Student: The target is a ferrous iron transporter FeoA-like domain-containing protein from Sutterellaceae, with this sequence: MTEPRQIRTLATLDLNEPATVARMKLPEAEVSRLSDLGMRIGSTVRVLQASEGEPLLVAVGDGRIGVNFAVAQKIYVY

The starting design is a 71-residue minibinder: SRERRRELERLWNRLSDEAFKQYLQAEREGKTKAGIPFPVNVEGVLFSVEKDPKTGIYIYKPPPSFPALLQ

How does it sit on the target?

Tutor: Its placement is too uncertain to assign any contacts. All the structures and binding effects here come from computation rather than measurement. Each variant makes one change to the best design so far, the incumbent, and is compared with it.

Student: Take F20P, in the binder's first helix, where the phenylalanine has no defined partner.

Tutor: That variant is predicted to bind more weakly, and its placement stays uncertain. Proline lacks the backbone NH that a helix uses for hydrogen bonding, so it probably distorts this one.

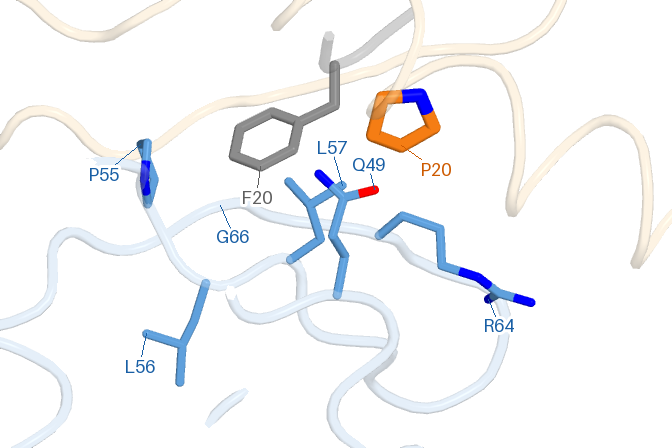
F20P is shown with the old side chain gray, the new one orange and target residues, including P55, L56 and L57, blue. Throughout, dashed lines are the polar contacts of just the one model drawn; only those that persist from model to model count as bonds in the text.

Student: What about N13D, on the same helix? The asparagine has no assignable contacts either.

Tutor: The variant is predicted to bind far more tightly and becomes the incumbent. It has a defined pose, in which D13 forms salt bridges with target R46 and R64 and rests against target L48. Aspartate is nearly the same size as asparagine, so its negative charge is probably what anchors the helix.

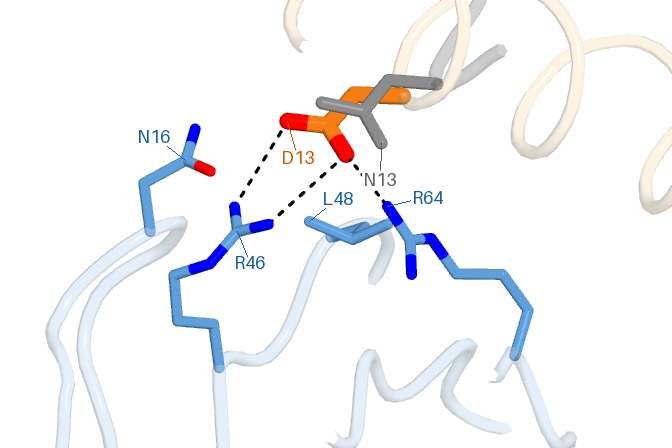
N13D is shown with target N16, R46, L48 and R64.

Student: Binder L70, in the second helix, makes no consistent contact. What does L70Y do?

Tutor: Predicted binding is about the same, so leucine stays. The tyrosine only grazes target D62. Binder F20 and Y60 pick up contacts with target L56 and I65, respectively, without evident benefit.

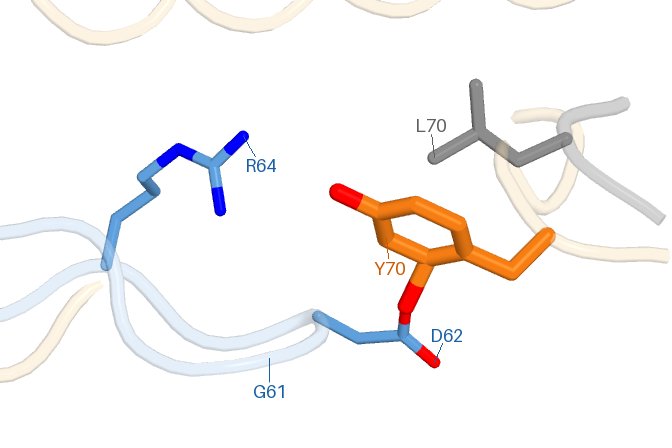
L70Y is shown with target G61, D62 and R64, the old binder overlaid on the new pose.

Student: Binder I57, in the third strand, lies against target R33 and L34. How does I57K fare?

Tutor: It is predicted to bind far more weakly, and no reliable pose remains. The likely trouble is a positive charge placed beside an arginine, where a nonpolar side chain had fitted.

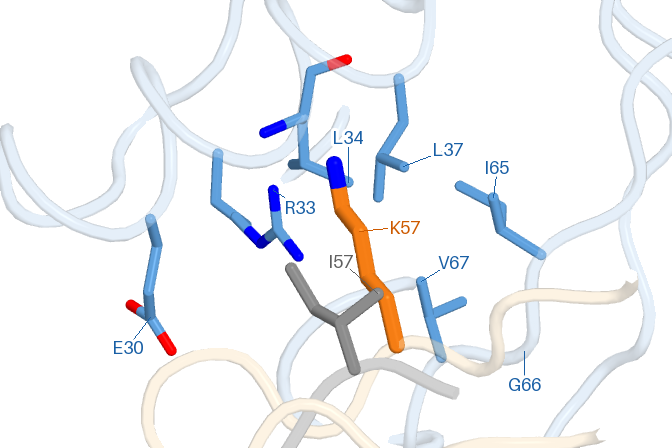
I57K is overlaid on the earlier design's pose, with target residues including R33, L34 and L37.

Student: Binder D52, in the second strand, forms a salt bridge with target R33. And with D52F?

Tutor: That design is predicted to bind more weakly. The ring leans on R33, but the salt bridge goes, as does binder T55's contact with that arginine. Binder R5 gains a salt bridge to target D62, and binder G56 a backbone hydrogen bond to target N68, apparently too little to compensate.

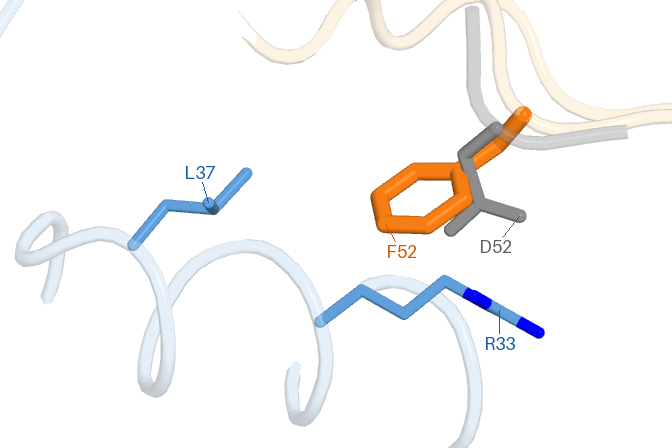
D52F is shown with target R33 and L37.

Student: T55S alters a binder loop residue that touches target E30 and R33. Does one methyl group matter?

Tutor: Without it, the binder is predicted to bind more weakly. Serine hardly reaches either residue, suggesting that the methyl supplies useful packing. Added contacts from binder F20 and Y60 do not rescue it.

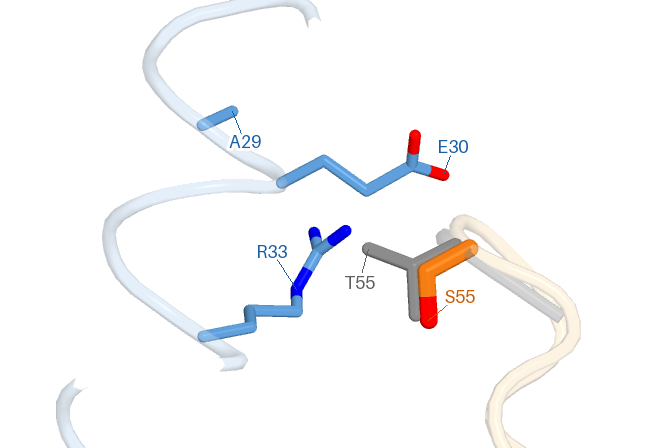
T55S is shown with target A29, E30 and R33.

Student: Binder A26, in the first helix, has no regular partner on the target. What comes of A26L?

Tutor: Predicted binding hardly moves, and alanine stays. Leucine finds no partner either, so its extra nonpolar surface presumably goes unused.

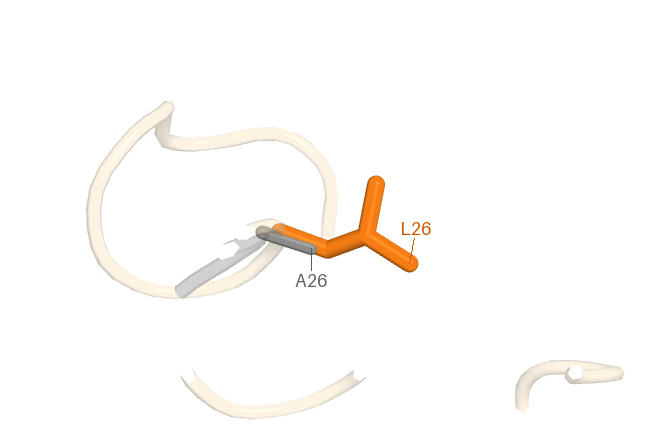
A26L is shown with no target residue near enough to draw.

Student: Back at binder I57, against target R33 and L34, what about I57N?

Tutor: This variant is predicted to bind far more weakly, and its placement becomes uncertain. Asparagine is neutral, so charge alone cannot explain both replacements. The position seems to need hydrophobic packing.

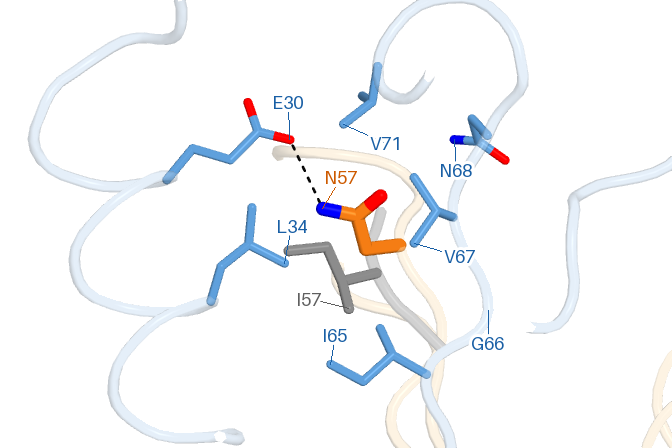
I57N is shown with target residues including E30, L34 and I65.

Student: Binder S16, in the first helix, sits against target R64. What happens with S16N?

Tutor: It is predicted to bind far more weakly, with no settled pose. The larger amide may fit badly beside R64, and asparagine is a poor helix former, but there are no contacts to confirm a cause.

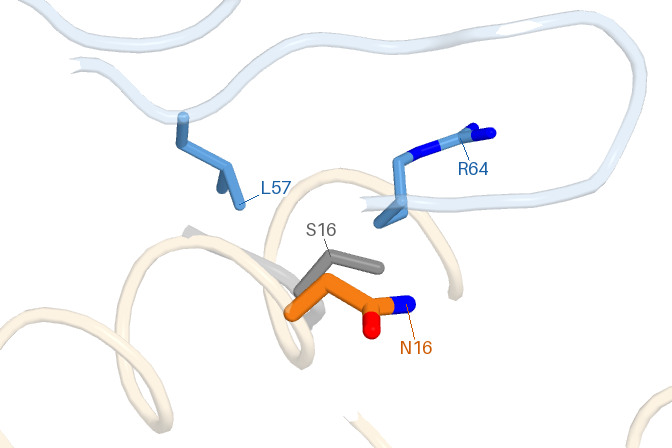
S16N is shown with target L57 and R64.

Student: D13G replaces the binder aspartate that pairs with target R46 and R64 and touches L48. What follows?

Tutor: With glycine, the design is predicted to bind far more weakly and loses its defined placement. Glycine offers no charge and tends to loosen helices. Since asparagine also gives no clear pose, the carboxylate looks important.

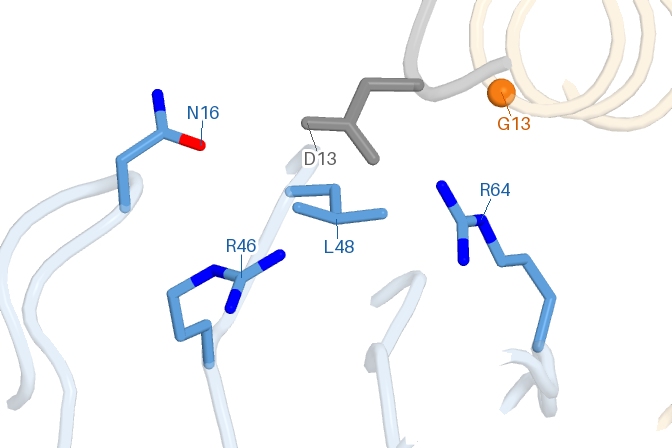
D13G is shown with target N16, R46, L48 and R64.

Student: One helical turn along, binder D17 touches target Q49 and hydrogen-bonds to it. How does D17I compare?

Tutor: It is predicted to bind far more tightly, making it the new incumbent. Isoleucine gives up the hydrogen bond but nestles against target L48, Q49 and L57. Binder F20 trades target G66 for Q49 and L56, while binder Y60 gains target I65. Covering two leucines with a nonpolar side chain probably suits this patch much better than holding a charge beside them.

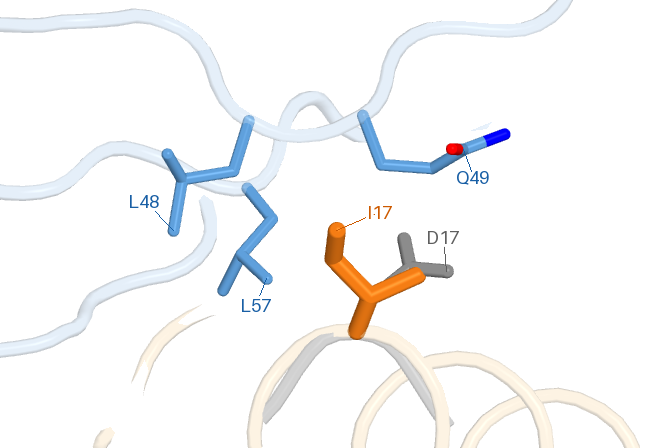
D17I is shown with target L48, Q49 and L57.

Student: Binder W12, on that helix, hydrogen-bonds to the backbone of target D62 and lies against R64. What does W12Y do?

Tutor: The tyrosine version is predicted to bind more tightly and is carried forward. It keeps both interactions and adds packing against D62. The smaller ring may settle more comfortably beside this target loop.

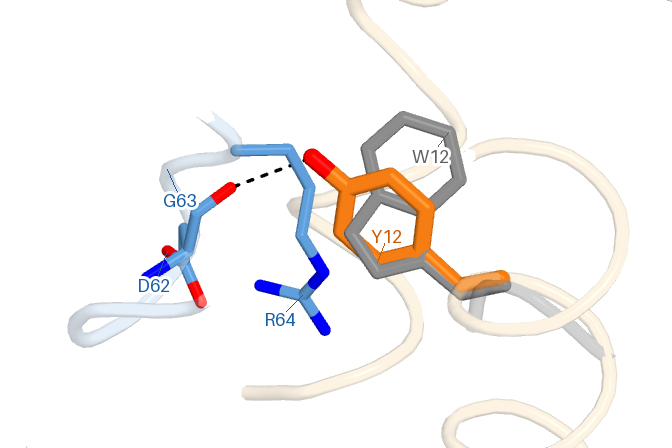
W12Y is shown with target D62, G63 and R64.

Student: Further along the helix, binder R28 makes a salt bridge with target E54. And R28Q?

Tutor: There is essentially no change in predicted binding, so arginine stays. Glutamine makes no lasting contact, which suggests the bridge contributes little, as is common when water competes for the charges.

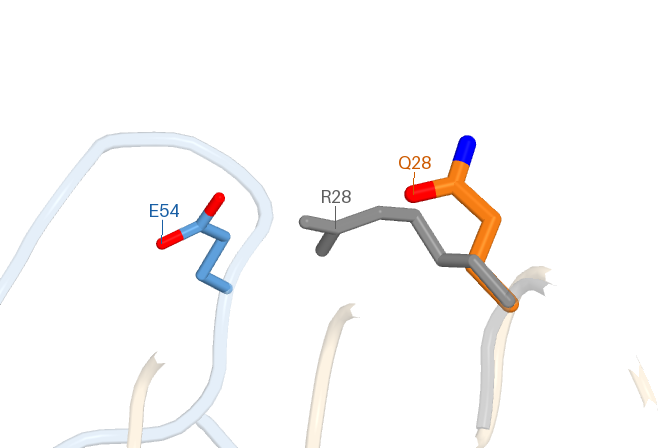
R28Q is shown with target E54.

Student: Binder Y58, in the third strand, rests on target P55 and G66 and shares a backbone hydrogen bond with G66. What about Y58H?

Tutor: The two are predicted to bind about equally well, and the incumbent stands. Histidine preserves all those contacts. The hydrogen bond needs no side-chain atoms, and either ring seems adequate for the packing.

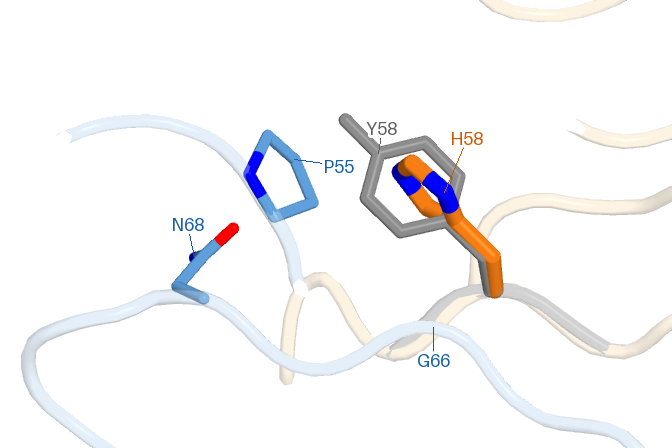
Y58H is shown with target P55, G66 and N68.

Student: Returning to binder S16, beside target R64, how does S16Y fare?

Tutor: It is predicted to bind more weakly. Y16 still touches R64, but binder Y12 loses both that arginine and its hydrogen bond to target D62. Binder L24 also loses target E54, while binder K21 gains target Q49. The ring probably crowds Y12, and together with S16N this points to a preference for a small residue.

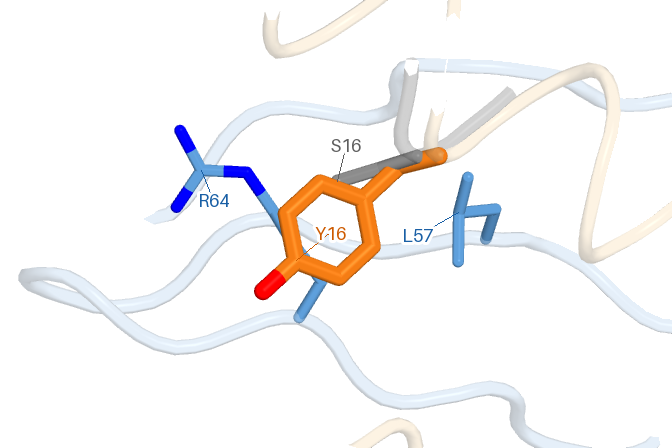
S16Y is shown with target L57 and R64.

Student: Binder Y60, in the third strand, contacts target L57, R64 and I65, with a backbone hydrogen bond to R64. What does Y60V give?

Tutor: A new incumbent, predicted to bind more tightly. Valine keeps the hydrogen bond and packing with R64, though it no longer reaches L57 or I65. Binder F20 shifts from target Q49 to G66, binder K21 gains Q49, and binder L24 loses target E54. These contacts do not readily explain the gain; valine's preference for strands may steady the backbone pairing.

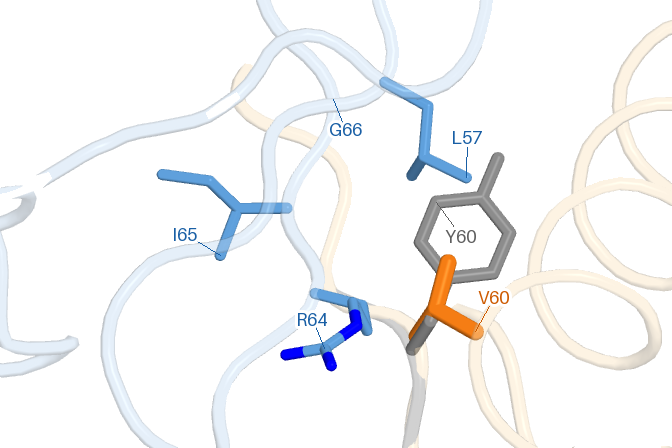
Y60V is shown with target L57, R64, I65 and G66.

Student: With that valine against target R64 and bonded to its backbone, what about V60R?

Tutor: The arginine variant is predicted to bind far more weakly. It loses the backbone bond and only brushes R64, although binder L24 regains target E54. Repulsion between the two arginines plausibly pushes the strands apart here.

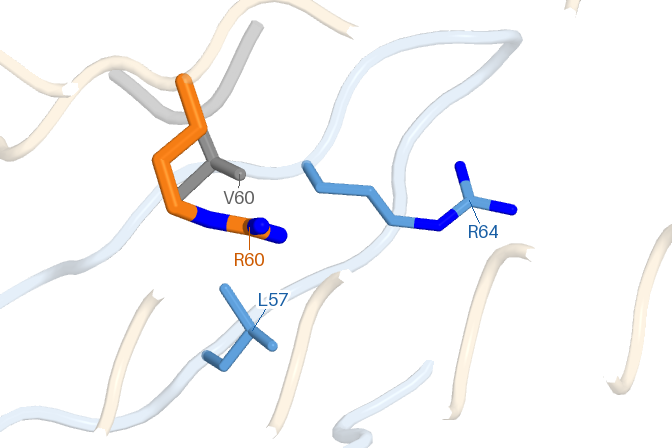
V60R is shown with target L57 and R64.

Student: Binder R5, early in the first helix, has no persistent target contact. Does reversing its charge with R5E matter?

Tutor: Predicted binding stays roughly level, and the change is not kept. Glutamate does not engage the target either, so the position probably lies too far away to matter.

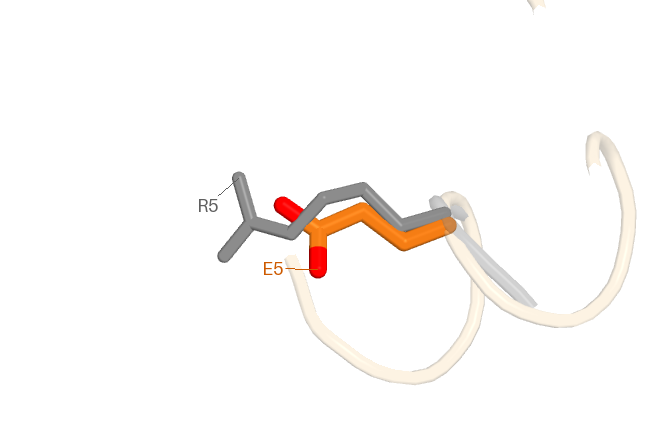
R5E is shown with no target residue close enough to include.

Student: Which design ranks best overall?

Tutor: The one carrying N13D, D17I, W12Y and Y60V: SRERRRELERLYDRLSIEAFKQYLQAEREGKTKAGIPFPVNVEGVLFSVEKDPKTGIYIVKPPPSFPALLQ

It is predicted to bind far more tightly than the start, with a confidently modelled interface.

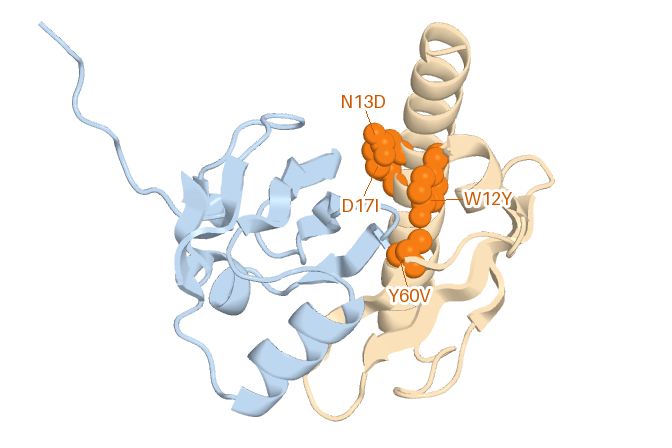
The whole final complex is shown with the target pale blue, the binder pale orange and side chains that differ from the start as orange spheres.

Student: So what does this target want from a binder?

Tutor: The predictions favor a helix and a strand working together. On the binder's helix, they favor aspartate at 13, which joins E9 in pairing with target R46 and R64, and a hydrophobic side chain at 17, over target L48 and L57. Tyrosine suits position 12, with a small serine at 16, while binder F20 covers target P55, L56, L57 and G66.

The binder's third strand pairs with the backbone of target G66 and R64 through positions 58 and 60. Either tyrosine or histidine serves at 58, and valine does best of the residues tried at 60. Around target R33, the predictions favor an acid at binder position 52, threonine at 55 and nonpolar isoleucine at 57.

They disfavor proline at binder position 20, losing the charge at 13 or 52, larger residues at 16, polar ones at 57 and arginine at 60. The changes tried at 5, 26, 28 and 70 make little predicted difference.